How does an antibody get a grip on a surface where greasy side chains lie right beside charged ones? Burying the first kind is usually favorable, while burying the second means paying to strip away water. That was the problem posed by this patch of helices and loops on a type II restriction endonuclease EcoRII C-terminal domain-containing protein from Pseudomonadota.

Here was the target: MRSIGMRDGADGDEQSIRNAAGSRRARPTGGVRRVKLDVHPGVRVGLALENHLAPLFGALGIRCSRAAVTERRSKPDFLFPGATQYRDPAFDPLRLTMLGVKSTCKDRWRQILPEADRIGTKHLLTLETGISEHQTGEMQSQSVQLVLPRVLHETYSVAQRGWLWDVRGFTNLVLSRQQP

And here was the starting antibody Fv: VH: EVQLQESGPSLVKPSQTLSLTCSVTGDSISNKEWSWIRKFPGNKLEYMGYIFSPYVYYYHPSLKSRISITRDTSKNQYYLQLNSVTTEDTATYYCASKSLDVWGAGTTVTVSS VL: DIVLTQSPATLSVTPGDSVSLSCRASQSVGKFLHWYQQKSHESPRLLIKYASKSMSGIPSRFSGSGSGTDFTLSINSVETEDFGMYFCQQLWRFPYTFGGGTKLEIK

Predicted starting complex, target first:
């Protein structure tokens, strides 16, 4: 149900993310009348989000692997720069990044914790608004960094905003880690 | 080739704000993550945090209410502000790359009345 | 926070001796541990990254080993230029933390 949408003039990753989710702030989804998500909400929105992120990363020149198998048959939604580098013991682990994608999270953000043992700080992209300070405190204690479109940051407390990352910052960091 | 140099006051009074500058030469700061570290009397090192961009940074939890790390890409500088200092903030402050393979020379700051 | 305990606190040796410096982590950090040297009036210098990978320009007498919670920096045949402080640092989880250091001094 909740809205995700972007309408600012920037060609930013955040506008593409909101458009992919079908909602906007002022805003969105094929119009302000919300399109009902049919059946099993969350699962279908999550897959659509992943499918929009992959072309976005490609357009930005970011290399990645989707759903690559890591330790214990875990499958992070994205590995950066890719599964080849992840499996190479000589590749600098600080240049590896993983991104879990949960359009809504509730308790499901914990599903990313066993993914990618070579990566200490794990990233989670969500479109969920207003996650409680208790939950974000737990994310911080587990070294999970939350990433979400900039326009959604206003739904979080001032204290939380000092910790949140936006999508542009995340993609720029990942791209910088892929430079020689 | 990348070089870092700290600058700022050597003496700060309790309850004031400590402000330090790191000047970076040999590369643009907008391409990398940049850290502040401090070394207390008695040789204890503390990683204070880093900045990559205005929206991608990290602060040590014990400093979170008092610390700000910022940058100015036009000057190729990044900054440390630490509010409400006490004598326990007396330390040598270093700027460094995030991988900590390149460090500044350090600047000693004494907090005293 | 992940606590790193270095031992011994001070190690007095004669040049030519071989020594081992210990760093123990309060929880596993995998191989995400670096070793630094800091001589008097100098900035820290990264010697070993990721437990065992020597930085370019570091003498071969320095080596690192270990994983998980127990790590060792070995100096084979200590030279007079090696005296100073040695720190370990974990980079597994924020906050990144340092050990308390081992002072290597001349006997």
């Amino acid at each position: 149900m909740r809205s995700i949408g972007m309408r600012d003039g920037a060609d930013g990753d955040e506008q593409s993310i909101r458009n992919a989710a079908g909602s906007r702030r002022a805003r969105p989804t094929g119009g302000v009348r919300r399109v009902k998500l049919d059946v099993h909400p969350g699962v279908r929105v999550g897959l659509a989000l992943e499918n929009h992120l992959a072309p976005l990363f490609g357009a930005l020149g970011i290399r990645c692997s989707r759903a690559a198998v890591t330790e214990r048959r875990s499958k992070p939604d994205f590995l950066f720069p890719g599964a080849t580098q992840y499996r190479d013991p000589a590749f600098d682990p600080l240049r590896l990044t993983m991104l879990g994608v949960k359009s809504t999270c509730k308790d499901r953000w914990r599903q990313i914790l066993p993914e990618a043992d070579r990566i200490g700080t794990k990233h989670l992209l969500t479109l969920e608004t207003g996650i409680s300070e208790h939950q974000t405190g737990e994310m911080q204690s587990q070294s999970v960094q939350l990433v979400l479109p900039r326009v959604l940051h206003e739904t979080y407390s001032v204290a939380q905003r000092g910790w949140l990352w936006d999508v542009r910052g995340f993609t720029n960091l990942v791209l910088s880690r892929q430079q020689p | 080739e990348v070089q870092l140099q700290e600058s700022g006051p050597s003496l700060v009074k309790p309850s004031q704000t400590l402000s330090l500058t790191c000047s970076v030469t040999g590369d643009s700061i907008s391409n990398k993550e940049w850290s502040w570290i401090r070394k207390f009397p008695g040789n204890k090192l503390e990683y204070m945090g880093y900045i990559f961009s205005p929206y991608v940074y990290y602060y040590h939890p014990s400093l979170k209410s008092r610390i700000s790390i910022t940058r100015d890409t036009s000057k190729n500088q990044y900054y440390l502000q630490l509010n409400s200092v006490t004598t326990e903030d007396t330390a040598t402050y270093y700027c460094a790359s995030k991988s900590l393979d390149v460090w500044g020379a350090g600047t000693t700051v004494t907090v005293s009345s | 926070d992940i606590v790193l305990t270095q031992s011994p606190a001070t190690l007095s040796v004669t040049p030519g001796d071989s020594v081992s410096l210990s760093c123990r982590a309060s929880q596993s950090v995998g191989k995400f541990l670096h070793w630094y040297q800091q001589k008097s009036h100098e900035s820290p210098r990264l010697l070993i990254k990721y437990a065992s990978k020597s930085m370019s320009g570091i003498p071969s007498r320095f080596s690192g080993s270990g994983s998980g919670t127990d790590f060792t920096l070995s100096i084979n045949s200590v030279e007079t230029e090696d005296f100073g402080m040695y720190f370990c640092q974990q980079l597994w989880r924020f906050p990144y933390t340092f050990g308390g250091g081992t002072k290597l001094e001349i006997k």

Every structure and binding effect I describe was computed, and none was measured. H: and L: mark the binder's heavy and light chains, target residues carry no prefix, and numbering runs sequentially along each chain. Each trial began from the best design so far, the parent sequence.

## Trial 1: H:E33T

Computed against the parent sequence, H:E33T was negative for binding. This CDR-H1 glutamate had rested against L173 and formed a salt bridge with R177. The variant could not be placed reliably, but a short, neutral threonine presumably gave up that charge pairing.

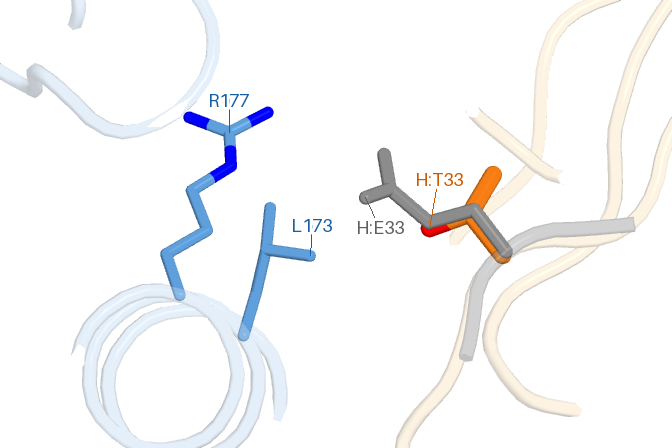
H:E33T overlaid on the parent's pose near L173 and R177, with the old side chain gray, the new one orange and target residues blue. Throughout, dashed lines are the polar contacts of just the one model drawn; only those that persist from model to model count as bonds in the text.

## Trial 2: H:V56T, H:Y57H, L:R93I

With H:V56T, H:Y57H and L:R93I, the binder was predicted to hold the target less firmly. H:V56 had nestled against W165 and G169, while H:Y57 and L:R93 had hydrogen-bonded to the backbones of G162 and G120, respectively. With simultaneous changes and no dependable structure, I couldn't assign blame.

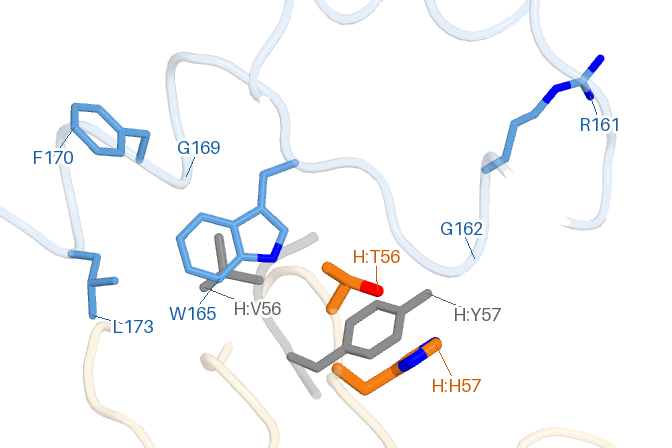
H:V56T and H:Y57H overlaid on the parent's pose near G162, W165 and G169.

## Trial 3: L:F94H

If I had to sum up the prediction for L:F94H in a word, it'd be better. In CDR-L3, phenylalanine had only grazed T121 and S143, whereas histidine hydrogen-bonded to S143 through its own backbone. Perhaps a smaller, more polar ring let the loop settle beside those hydroxyl-bearing residues. The mutation was kept.

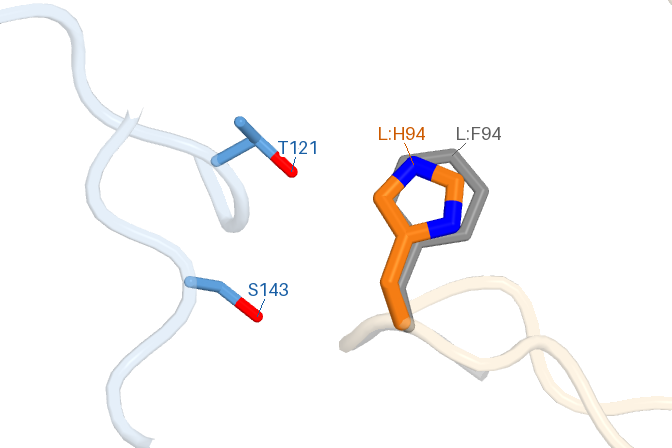
L:F94H beside T121 and S143.

## Trial 4: H:P54H, L:F32Q, L:H94Y

Relative to the parent sequence, H:P54H, L:F32Q and L:H94Y greatly weakened the modelled association. L:F32 had leaned on P93 and R118, L:H94 had bonded to S143, and H:P54 had made no lasting contact. The variant's placement was uncertain, leaving lost packing and altered loop shape both plausible.

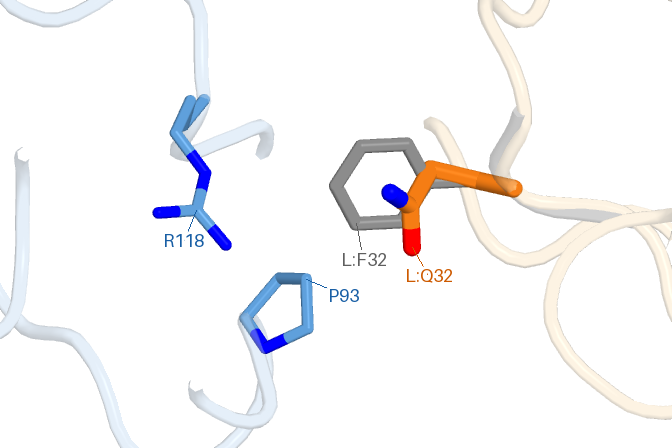
L:F32Q superimposed on the parent's pose beside P93 and R118.

## Trial 5: H:F52S

Swapping in H:F52S gave a far weaker predicted binder. This CDR-H2 ring had lain across N172, L173 and S176 on a target helix. No trustworthy pose emerged, but serine was probably too small to cover that surface.

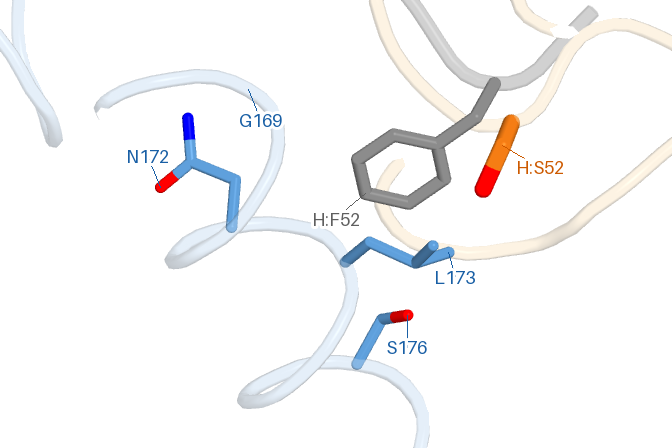
H:F52S overlaid on the parent's pose near N172, L173 and S176.

## Trial 6: L:L91A

Next came L:L91A, and the result was a far looser binder in the model. The CDR-L3 leucine had merely brushed L94, and the variant had no reliable pose, so contacts didn't explain the loss. Leucine may have supported the loop itself.

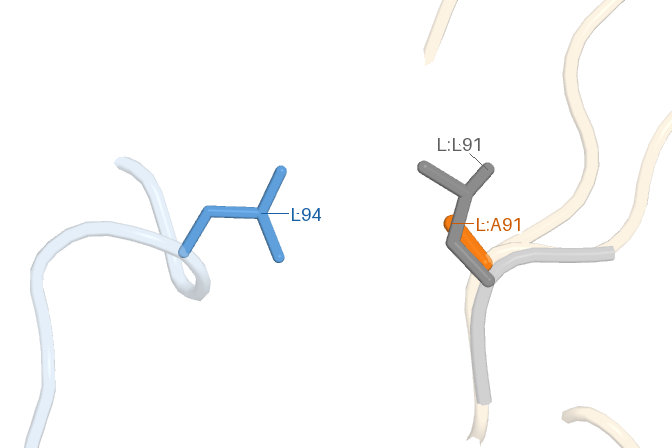
L:L91A superimposed on the parent's pose beside L94.

## Trial 7: H:Y57H

For H:Y57H, the computed comparison was positive for binding, and the mutation was carried forward. Like tyrosine, histidine hydrogen-bonded to the backbone of G162 and used its own backbone to bond with W165, so the contacts left the gain unexplained. Notice that this mutation had belonged to the losing group in trial 2: a group's verdict need not apply to each member.

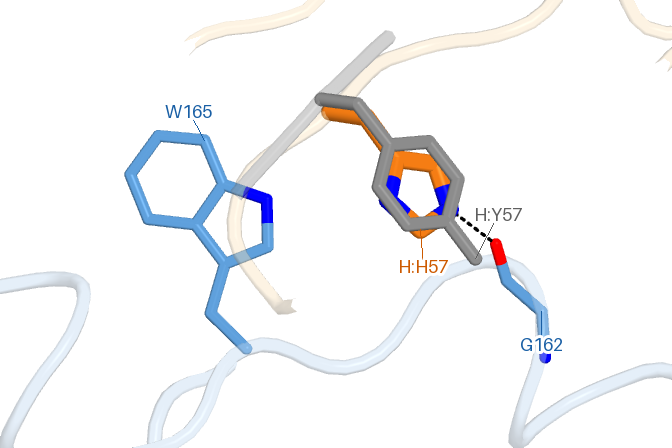
H:Y57H with G162 and W165.

## Trial 8: H:Y50D

With H:Y50D, the modelled binder held the target less firmly. The CDR-H2 tyrosine had skimmed W165, and aspartate found no steady partner. Nearby, H:Y55 traded R150 for contact with W165 and a hydrogen bond to D166, while H:F52 gained contact with W165 and H:V56 lost it. I suspect the tyrosine had helped organize its neighbors.

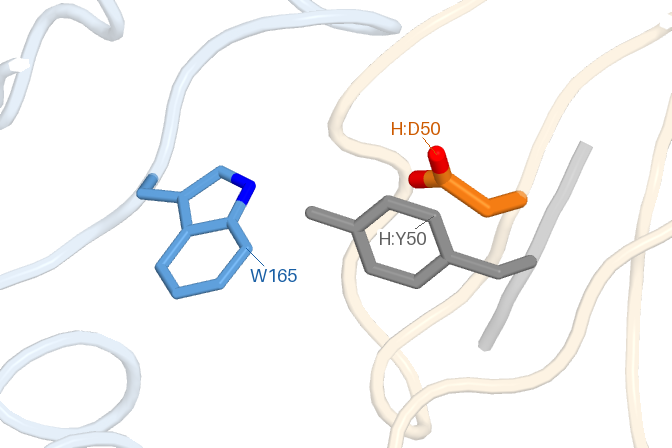
H:Y50D beside W165.

## Trial 9: H:N31S

My one word for the predicted effect of H:N31S would be neutral. Asparagine and serine, both small and polar, made only glancing contact with S176, so little seemed to be at stake. The parent sequence stayed unchanged.

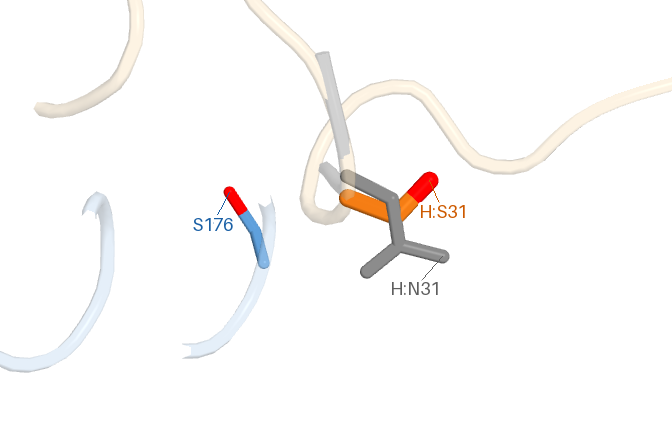
H:N31S next to S176.

## Trial 10: H:Y55R, H:Y59F, L:R93G

Compared with the parent sequence, H:Y55R, H:Y59F and L:R93G sharply weakened the predicted association. H:Y55 had hydrogen-bonded to R150, H:Y59 had grazed G162, and L:R93 had bonded to the backbone of G120. The new arginine might have repelled R150, or glycine might have loosened CDR-L3, but without a credible pose these remained guesses.

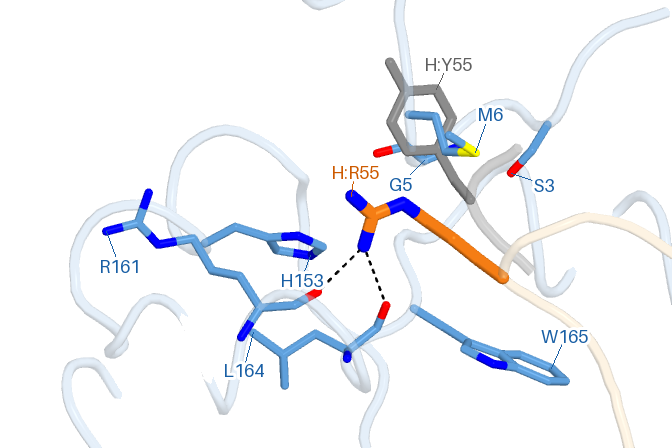
H:Y55R with target residues including H153, R161, L164 and W165.

## Trial 11: H:F52V

Once H:F52V was swapped in, the binder ended up far weaker in the prediction, with no convincing placement. Valine preserved hydrophobic character yet fared badly, as serine had. I inferred that covering N172, L173 and S176 took the breadth of a ring.

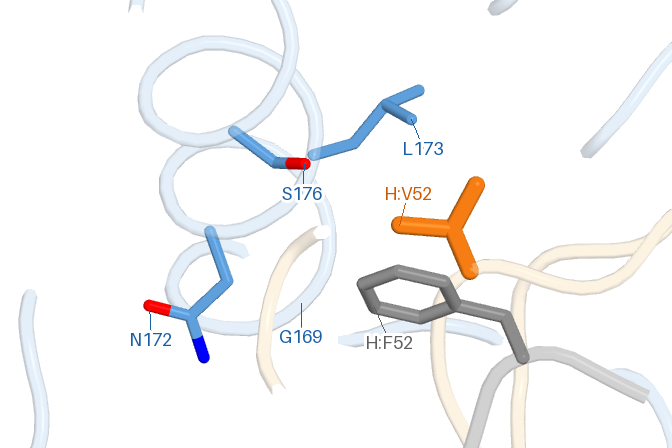
H:F52V with G169, N172, L173 and S176.

## Trial 12: H:K32R, H:Y55S, L:S52T

Here H:K32R, H:Y55S and L:S52T were evaluated, and the result was a tighter predicted binder. H:Y55 had lain against R150 and D166, hydrogen-bonding to R150; the compact serine bonded to D166 instead. The other mutated positions had no stable target contact before or after. Meanwhile, L:Y50 exchanged packing against L94 for a hydrogen bond to its backbone, and L:K53 bonded to the backbone of P89. All three mutations were kept, with none individually credited.

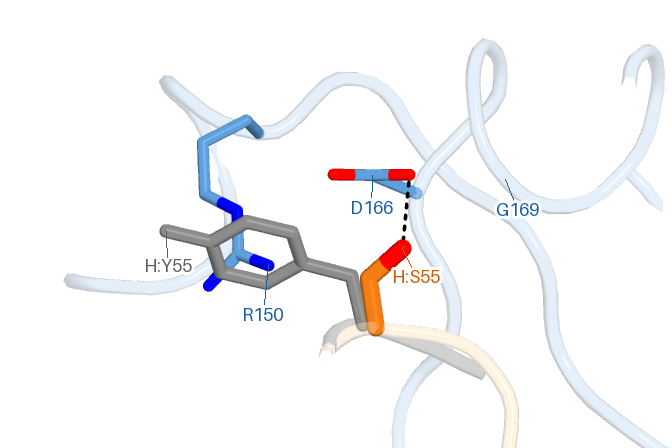
H:Y55S among R150, D166 and G169.

## Trial 13: L:F32L, L:W92Y, L:R93K

Computed together, L:F32L, L:W92Y and L:R93K were positive for binding. In CDR-L1, leucine retained P93 but let go of R118. Tryptophan had covered D117, I119 and G120; tyrosine stayed against G120 and hydrogen-bonded to the backbone of D117. Lysine lay against G120 and S143, giving up arginine's bond to G120 but also its closeness to the positive K122.

Elsewhere, L:H94 gained contact with T121, while L:Y50 and L:K53 lost their recent bonds to the target backbone. Better polar pairing and less repulsion may have contributed, and the whole set entered the parent sequence.

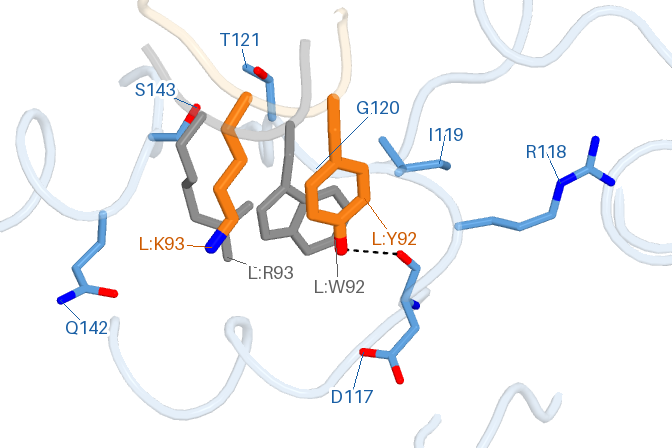
L:W92Y and L:R93K near D117, I119, G120 and S143.

## Trial 14: H:H57L, H:S99L, L:Y50A

With H:H57L, H:S99L and L:Y50A, the binder was expected to hold the target far less firmly. H:L57 lost the hydrogen bond to G162. In CDR-L2, L:A50 still touched P93 but lost tyrosine's bond to D92 and its packing against L94. New contacts, including H:L99 against L94 and a salt bridge from L:K49 to D92, apparently could not compensate.

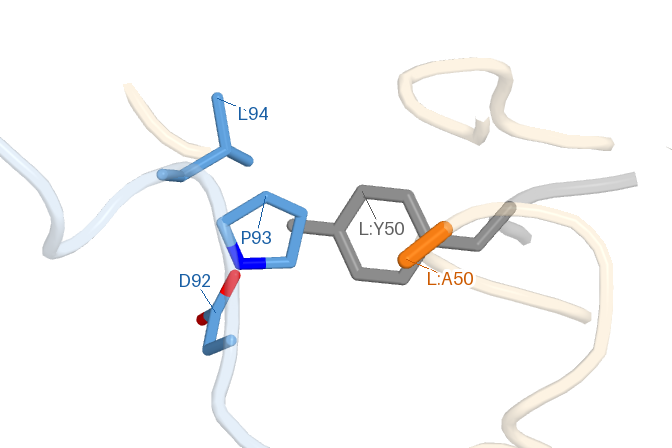
L:Y50A beside D92, P93 and L94.

## Trial 15: H:N31S, L:Y50H, L:Y92G

Summed up briefly, the prediction for H:N31S, L:Y50H and L:Y92G was much worse. H:S31 preserved a backbone hydrogen bond to S176, and that mutation had earlier been neutral alone. L:H50 still bonded to D92 but lost L94, while L:G92 lost the bond to D117 and scarcely reached G120. L:K93 also left G120, although L:H94 gained a bond to T121. My suspicion fell on the light-chain changes, which this trial couldn't separate.

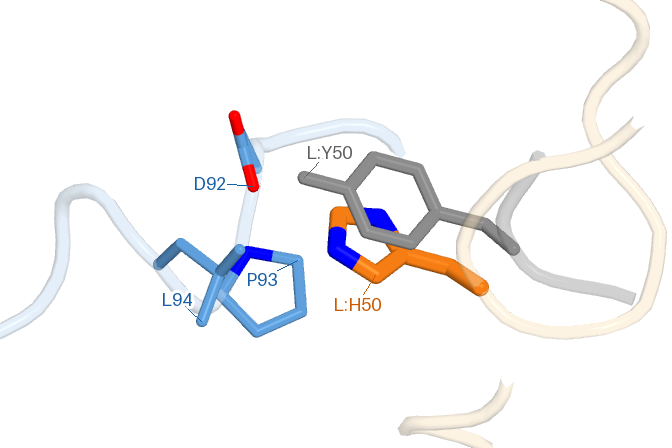
L:Y50H beside D92, P93 and L94.

## Trial 16: H:Y50L, L:L32F, L:Y50A

Relative to the parent sequence, H:Y50L, L:L32F and L:Y50A greatly weakened the computed association, and the binder shifted. H:L50 met L94, where tyrosine had skimmed W165. L:F32 lay against R87, D88, P89 and R118 instead of P93, and L:A50 left D92, P93 and L94 for P89 and A90. H:E33 lost L173, H:F52 lost N172 and H:S55 lost D166, suggesting that the new contacts came at the expense of the established fit.

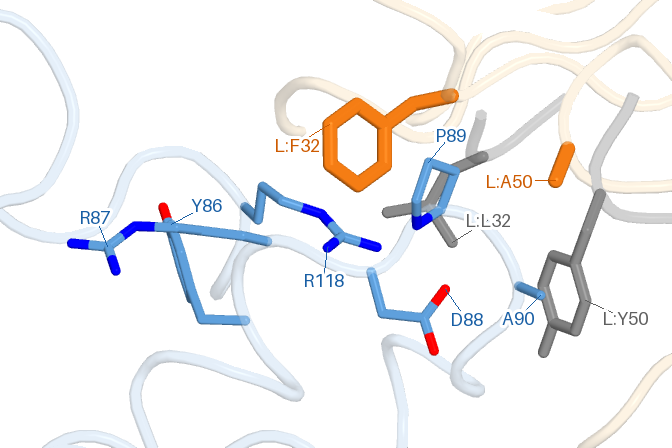
L:L32F and L:Y50A near R87, P89, A90 and R118, with the parent binder overlaid on the new pose.

## What the predictions favored

The best design came from trial 13. It carried H:K32R, H:Y55S, H:Y57H, L:F32L, L:S52T, L:W92Y, L:R93K and L:F94H, and was predicted to bind far better than the start, with a confidently modelled interface.

Here was its sequence: VH: EVQLQESGPSLVKPSQTLSLTCSVTGDSISNREWSWIRKFPGNKLEYMGYIFSPSVHYYHPSLKSRISITRDTSKNQYYLQLNSVTTEDTATYYCASKSLDVWGAGTTVTVSS VL: DIVLTQSPATLSVTPGDSVSLSCRASQSVGKLLHWYQQKSHESPRLLIKYATKSMSGIPSRFSGSGSGTDFTLSINSVETEDFGMYFCQQLYKHPYTFGGGTKLEIK

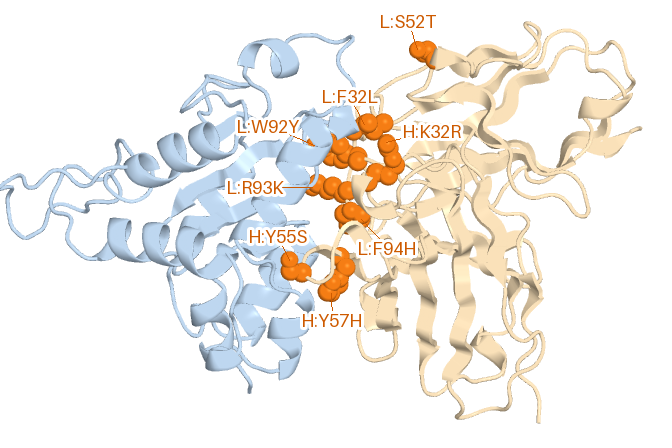
The final complex, with the target pale blue, the binder pale orange and side chains that differ from the start as orange spheres.

So what did this target want? On the heavy chain, the predictions favored a broad aromatic ring at H:F52 against the helix around L173, an acidic side chain at H:E33 facing R177, and histidine at H:H57 beside G162. Single mutations supported each choice, as they did L:H94 beside S143.

The evidence from grouped mutations was less direct. It favored a small hydroxyl at H:S55 for D166, leucine at L:L32 against P93, lysine at L:K93, and tyrosines that could both pack and hydrogen-bond: L:Y50 at D92 and L:Y92 at the backbone of D117.

The predictions argued against shrinking H:F52 or removing the charge at H:E33, and against combinations that stripped away those light-chain tyrosines. They also favored leaving L:L91 and H:Y50 bulky and uncharged, even though both had hardly touched the target.